The binder covers a broad, largely hydrophobic surface of a DUF2505 domain-containing protein from Gordonia jinhuaensis. In the starting model, its helix lies among the target's helices and sheet, while one of its strands pairs with a target strand. Nothing here has been assayed: structures and effects on binding are all model predictions.

Target sequence: MPIADYWRVLRTSSYWTDLAAGMPTPTSVEEVDIDDGIVDVTLVHTIPEANLPSVVTKIRPGDLLITRTISWRNAVGSLDGEFTATVQGAPASAEGTATVHNSGEGSVEELSGKASVGIPFLGSKIEAMIVENLDELFDSEARVTDEWYTEHRSELAG

Starting binder, the initial running best: LFFFVLFFFFLLLRFVISDFLSLARADDDDDDVEITATFEVLGTRISEDDGERWYIVDFKLRLTVRRR

Computed backbone of the complex, before any changes:
């Protein structure tokens, strides 16, 4: 609850290996570097080719590897995070920052990020459709995220 | 290619959000913890670099953990 408790979790190496073991795709923890004020983690996710949409495998056959880095530091009054995600052999990446603050008896996590995907021009109409669907996709992910936590809360208890 | 772009954005979003959800979940020791998520797209833009089109989304996620 307090950020000190969050910091203790982040500094626990088994938290990261348990996180990786609980992921829906094969996930390895490539690095965990824990210091007094810093936690640096590198994860690699593998999405088997069989689980990829055909539109992806037609262009890029094979398993898809995503490398993520997460850095946290304990600052006075907050936990400050930085993250990246890159996709091996694909022009897709994300990066950003995060903070965790105490707020009354609770806490607030705030994340600010940028995601980028590069492709050749597909035409003005198709581009407009992509932009419109990205807005909807991200809005729906917020709702799914809240539902996912409620569902997994019972799994933590059991 | 339309689904190619959406797939990668979905993929990146899922992995990023999952980390923060797991951290918030780790604090859940009692029944009265309430988590509220607010997701905001700050901007969607297209940038051209060397004949390539880059679809860029700036976003913000806020998770509020409240005890009741």
């Amino acid at each position: 609850m307090p950020i000190a408790d969050y910091w203790r979790v982040l500094r626990t190496s088994s938290y990261w290996t348990d996180l990786a073991a609980g992921m829906p795709t094969p996930t390895s923890v490539e690095e965990v570097d824990i210091d007094d004020g810093i936690v640096d983690v590198t994860l690699v996710h593998t999405i088997p080719e069989a689980n990829l949409p055909s539109v992806v495998t037609k262009i890029r056959p094979g398993d898809l590897l995503i490398t993520r880095t997460i850095s946290w530091r304990n600052a006075v009054g907050s936990l400050d995070g930085e993250f990246t995600a890159t996709v091996q052999g694909a022009p897709a990446s994300a990066e950003g920052t995060a903070t965790v603050h105490n707020s009354g008896e609770g806490s607030v996590e705030e994340l600010s990020g940028k995601a980028s995907v590069g492709i050749p021009f597909l035409g003005s109409k198709i581009e407009a459709m992509i932009v419109e669907n990205l807005d909807e996709l991200f809005d729906s992910e917020a709702r799914v995220t809240d539902e996912w936590y409620t569902e997994h809360r019972s799994e933590l208890a059991g | 290619l339309f689904f190619f772009v959406l797939f990668f954005f979905f993929l990146l979003l899922r992995f990023v959000i999952s980390d923060f959800l797991s951290l918030a979940r780790a604090d859940d020791d009692d029944d009265d913890v309430e988590i509220t998520a607010t997701f905001e797209v700050l901007g969607t833009r297209i940038s051209e670099d060397d004949g390539e089109r880059w679809y860029i989304v700036d976003f913000k996620l806020r998770l509020t953990v409240r005890r009741r």

Swapped residues always belong to the binder, and the partners they contact to the target.

## Design 1

Swapping Phe8 to Met, Asp30 to Ser and Lys60 to Glu is predicted to impair binding. The model cannot place this variant reliably. Phe8 normally sits against target Leu64, Val87 and Ala92, where flexible methionine may fit less well than a ring.

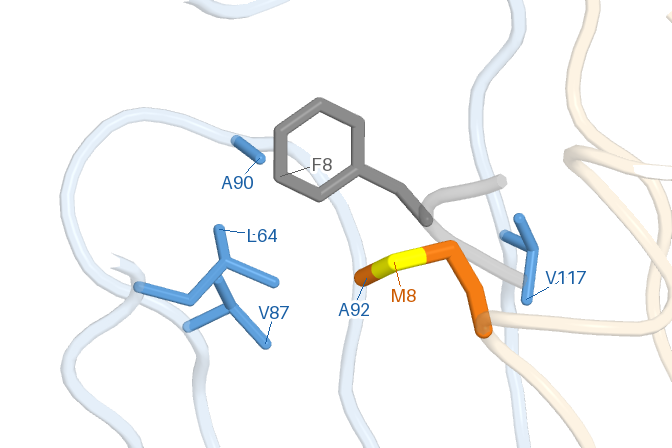
Phe8 to Met near Leu64, Val87 and Ala92, with the old side chain gray, the new orange and target residues blue. Dashes in these pictures mark polar contacts in a single prediction; some don't hold up in repeat predictions, and the text doesn't count them.

## Design 2

With Leu1 to Val, Leu12 to Ala, Asp19 to Arg and Lys60 to Arg, the design scores below the running best. Its placement is uncertain, but helix residue Asp19 starts in a salt bridge with target Arg68, which another arginine would probably repel.

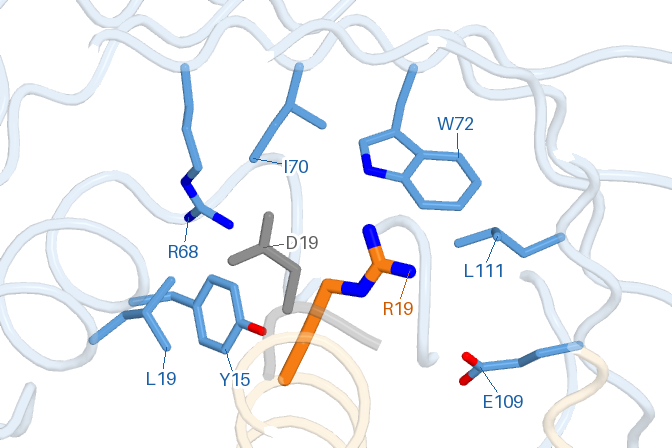
Asp19 to Arg, overlaid on the earlier pose, near target Arg68 and Trp72.

## Design 3

Val16 to Thr, Asp19 to Gly and Leu23 to Glu, all helical, underperform in silico. The binder shifts and loses its salt bridge to target Arg68. Glu23 hydrogen-bonds to target Tyr6, but brings charge into a hydrophobic site near the like-charged Glu109.

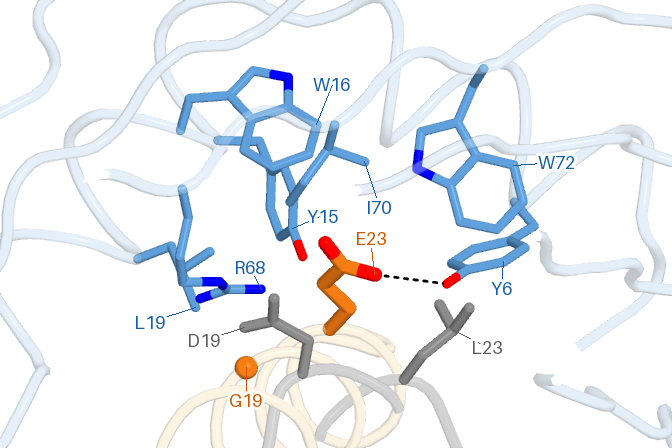
Leu23 to Glu and Asp19 to Gly near target Tyr6, Tyr15 and Arg68.

## Design 4

After Leu11 to Arg, Ile35 to Met and Arg67 to Ile, predicted binding is weaker. No dependable pose emerges. Leu11 lies against target Ile47 and Ile66, presumably poor surroundings for a charge.

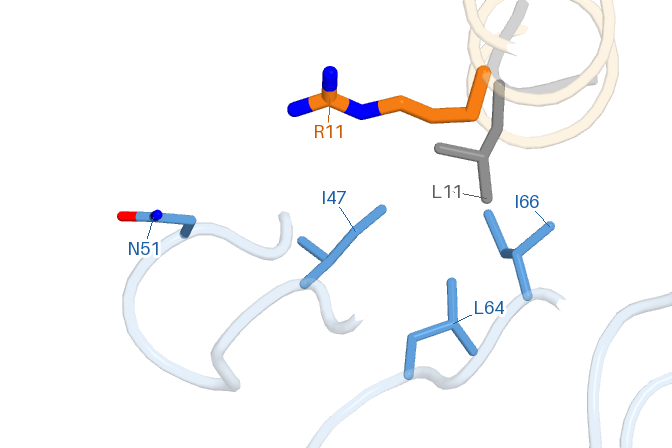
Leu11 to Arg near target Ile47 and Ile66.

## Design 5

Ser22 to Leu, Asp32 to Tyr and Arg53 to Ile are expected to reduce affinity. The docking is unresolved, though isoleucine cannot reproduce the salt bridge from Arg53, on the pairing strand, to target Glu127.

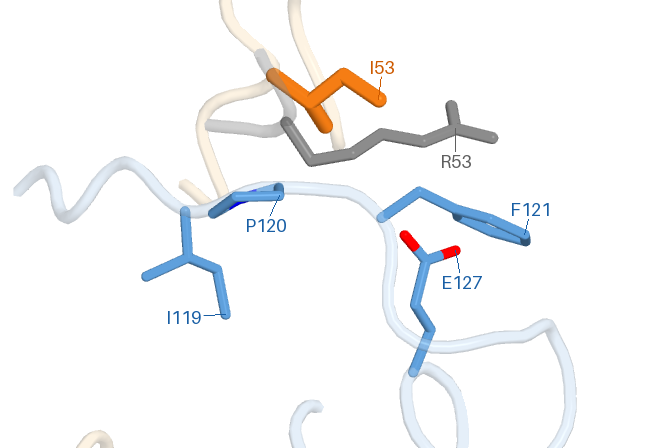
Arg53 to Ile, overlaid on the earlier pose, near target Phe121 and Glu127.

## Design 6

Combining Ser18 to Pro, Ile35 to Leu, Arg53 to Leu and Leu63 to Val also scores below the running best. The model settles on no arrangement. Again the partner for target Glu127 is removed, and proline may disrupt the binder's helix.

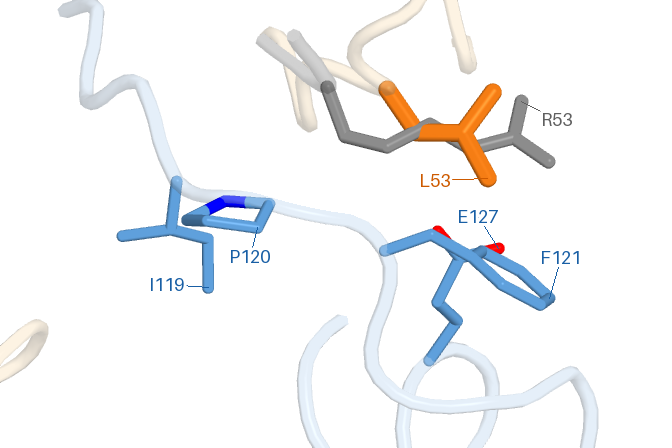
Arg53 to Leu, overlaid on the earlier pose, near target Ile119 and Glu127.

## Design 7

Phe4 to Ala, Phe9 to Ser, Val57 to Pro and Leu63 to Tyr give much weaker predicted binding. The pose is unreliable. Two interface rings go, and proline lacks the amide hydrogen used in strand pairing, probably disturbing position 57's backbone bonding to target Ala115.

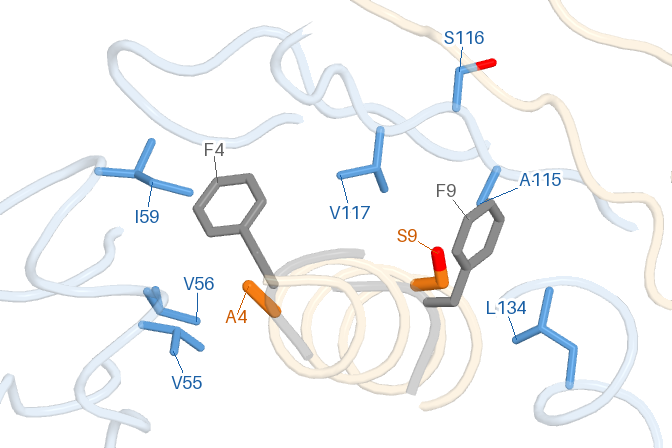
Phe9 to Ser and Phe4 to Ala near target Val56, Val117 and Leu134.

## Design 8

With Val16 to Ile, Asp28 to Ala, Asp30 to Leu and Ile46 to Val, predicted binding is about unchanged. Ile16 keeps valine's contacts with target Phe83 and Leu111, while positions 28 and 30 hardly engage. The start remains the running best.

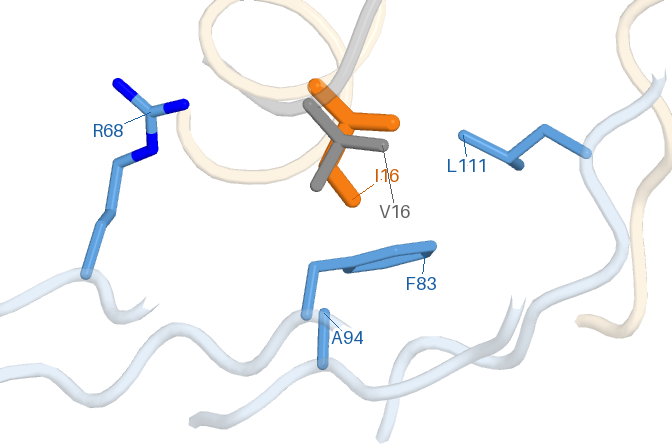
Val16 to Ile near target Phe83 and Leu111.

## Design 9

Leu6 to Ile, Leu13 to His and Lys60 to Tyr underperform in silico. The binder's position is uncertain. The two helix leucines originally meet target Leu134 and Phe138 respectively, so altered branching or added polarity could spoil the fit.

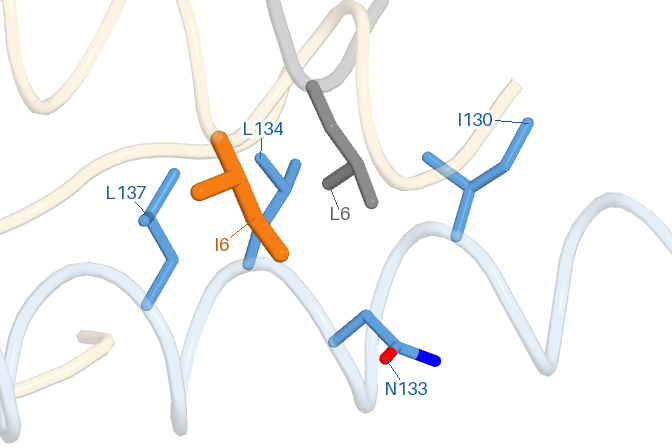
Leu6 to Ile, overlaid on the earlier pose, near target Asn133 and Leu134.

## Design 10

Arg53 to Ile, Phe59 to Leu and Leu63 to His, all on the pairing strand, are predicted to impair binding. No trustworthy complex results. Losing the bridge to target Glu127 could matter, as could losing the ring against target Leu111 and Phe138.

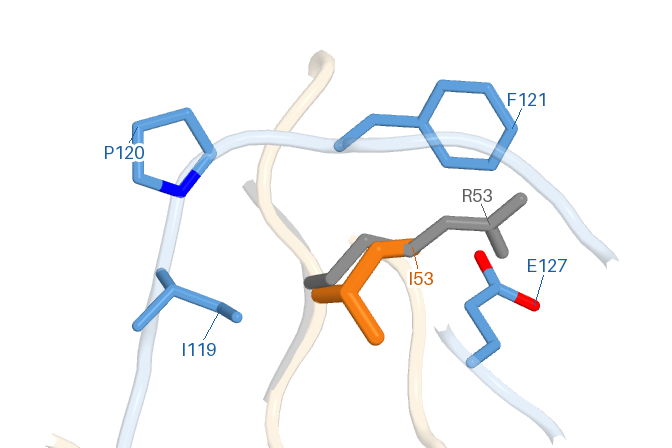
Arg53 to Ile near target Phe121 and Glu127.

## Design 11

With Leu1 to Gly, Phe15 to Met, Ser18 to Phe and Asp30 to Tyr, the design scores far above the running best. Whereas Ser18 only grazes target Met23, Phe18 engages Leu19, Gly22, Met23 and Leu156, and Met15 retains His45 and Arg68. Covering that hydrophobic patch is a plausible cause, though untested alone. All four swaps carry forward.

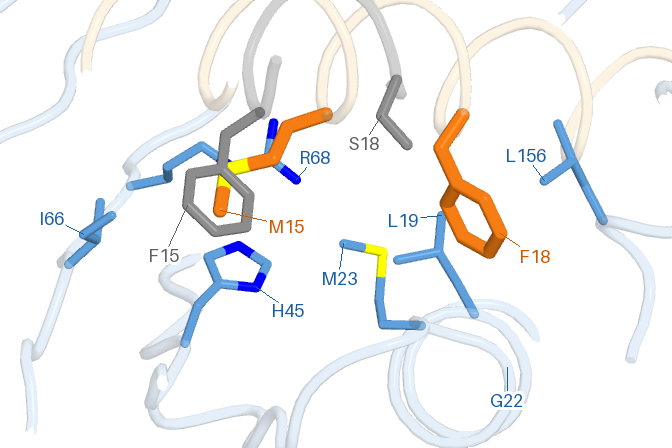
Phe15 to Met and Ser18 to Phe near target Leu19, Met23 and His45.

## Design 12

Phe4 to Ala, Asp27 to Ala and Val65 to Ala are expected to enhance affinity. Ala27 keeps contact with target Asp5 and Tyr6 while removing an acid next to Asp5, probably easing repulsion. Ala65 preserves backbone bonding to target Ser107, and Ala4 gives up most of the ring's contacts. This becomes the running best.

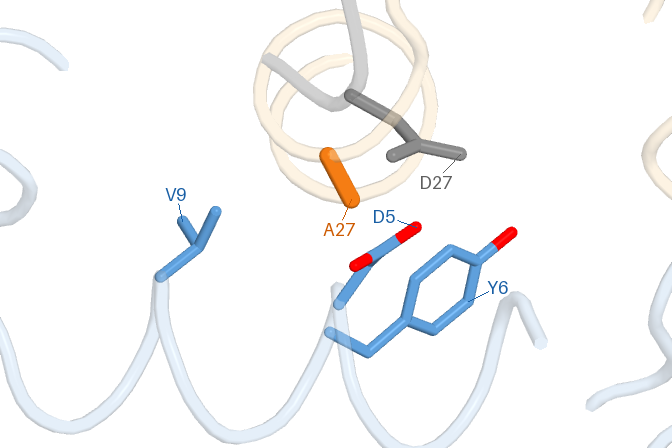
Asp27 to Ala near target Asp5 and Tyr6.

## Design 13

Following Phe8 to Met, Ala26 to Gly and Phe59 to Leu, predicted binding is far weaker. Met8 loses target Val87, Ser93 and Ala94, Gly26 loses Tyr15, and Leu59 loses Leu111 and Lys114. All three sites seem underfilled, so no single swap can be blamed.

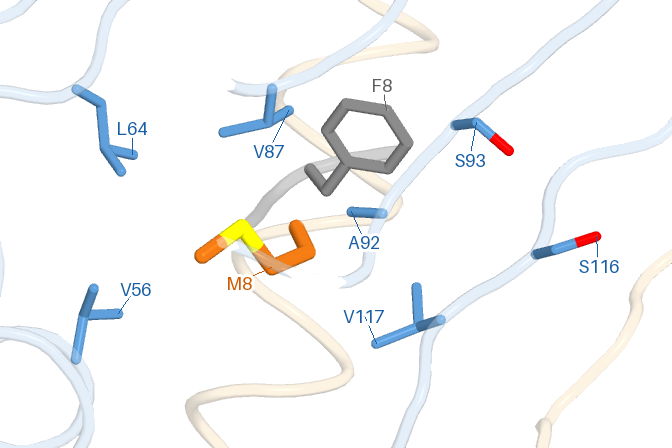
Phe8 to Met near target Val87, Ala92 and Val117.

## Design 14

Val16 to Phe, Glu52 to Gly and Thr64 to Val score about level with the running best, and are not kept. Phe16 adds target Phe83 and Val64 reaches Glu105 and Val108, but binder Phe59 leaves Leu111, perhaps offsetting those gains.

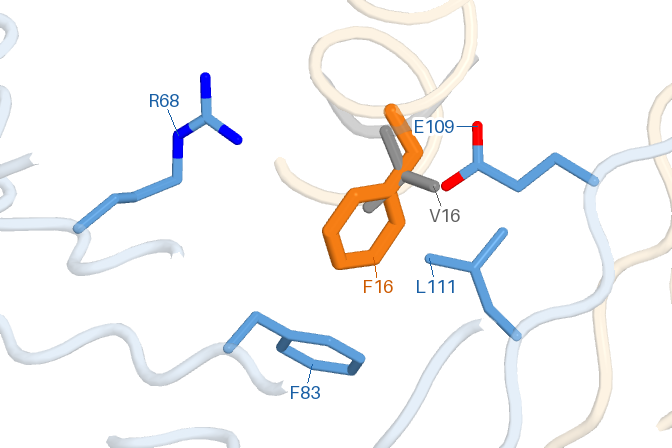
Val16 to Phe near target Phe83 and Leu111.

## Design 15

With Phe9 to Val, Leu21 to Glu and Ala37 to Phe, the design outperforms the running best in silico. The contacts do not readily explain this: position 9 loses target Phe138, position 21 loses Tyr149, and Phe37 finds no lasting partner. A shifted pose brings binder Val5, Met15 and Ala24 against target Ala115, Met23 and Tyr6, which may compensate. All three swaps carry forward.

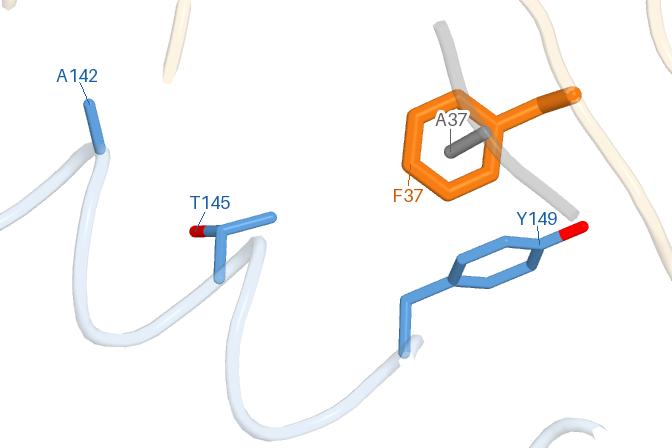
Ala37 to Phe near target Ala142, Thr145 and Tyr149.

## Design 16

Phe2 to Leu, Lys60 to Arg and Leu61 to Gly are expected to reduce affinity. Leu2 gains contacts with target Leu137 and Phe138, but Arg60 loosens from Ser112. Gly61 keeps its backbone bond to target Leu111 without side-chain packing, and may make the strand too flexible.

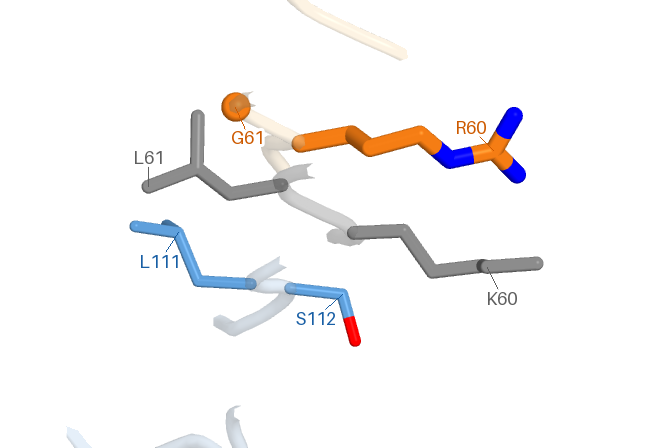
Leu61 to Gly and Lys60 to Arg near target Leu111 and Ser112.

## Design 17

Phe2 to His, Ala4 to Gly, Leu12 to Tyr and Leu23 to Val score far below the running best. Local contacts offer little explanation, since Val23 keeps leucine's partners and Tyr12 engages target Ala85 and Ala94. Glycine and valine may destabilize the helix, which loses the three contacts noted in design 15.

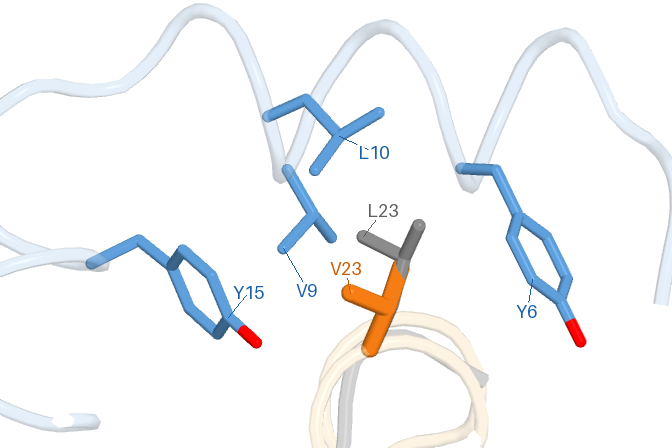
Leu23 to Val near target Tyr6, Val9, Leu10 and Tyr15.

## Design 18

Leu11 to Tyr, Met15 to Phe and Trp54 to Thr leave predicted binding essentially unchanged, and the running best stands. Tyr11 reaches target Ile47, Phe15 meets the same partners as methionine, and Thr54 barely reaches the strand that tryptophan covers. Gains and losses may cancel.

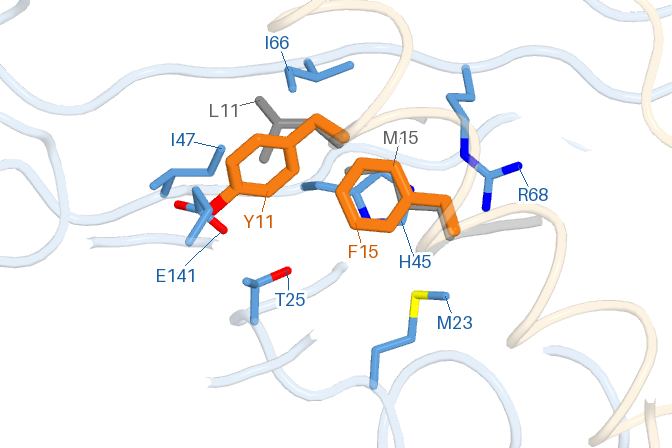
Met15 to Phe and Leu11 to Tyr near target Met23, His45 and Ile47.

## Design 19

Phe3 to Lys, Asp19 to Phe and Trp54 to Leu underperform in silico. Lys3 forms a salt bridge with target Asp135 but abandons Val55, Leu137 and Phe138. Phe19 trades the Arg68 bridge for hydrophobic contacts, and Leu54 retains only target Ser116. The new interactions apparently do not repay the losses.

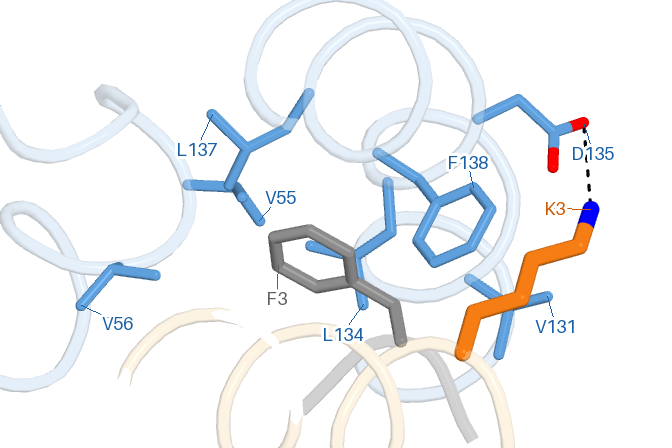
Phe3 to Lys near target Val55, Asp135 and Phe138.

## What the predictions favor

The overall best is design 15, which includes the swaps from designs 11 and 12. It scores far above the start, with a confidently modelled interface.

Final binder: GFFAVLFFVFLLLRMVIFDFESLARAADDYDDVEITFTFEVLGTRISEDDGERWYIVDFKLRLTARRR

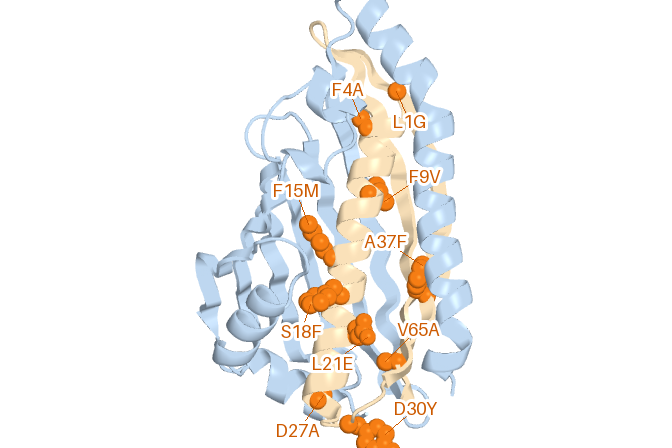
The final complex, with the target pale blue, the binder pale orange and side chains differing from the start as orange spheres.

Because swaps always come in groups, preferences at single positions are inferences. The predictions favor a binder strand, from Arg53 to Ala65, bonded backbone to backbone with target residues 107 to 119, with Phe59 and Leu61 covering Leu111. Along the binder's helix, they favor aromatic rings at 3, 8 and 18, against target Phe138, Val87 and Met23 respectively, and leucine at 23 beside Tyr6 and Tyr15. Positions 15 and 16 appear to accept more than one hydrophobic side chain, and a small neutral residue suits 27, beside target Asp5.

Two salt bridges look worth keeping, binder Asp19 to target Arg68 and binder Arg53 to target Glu127, since every design replacing either scores lower. The predictions argue against charges at hydrophobic binder positions 3, 11 and 23, proline in the helix or pairing strand, and glycine in place of side chains that rest against the target at 26 and 61.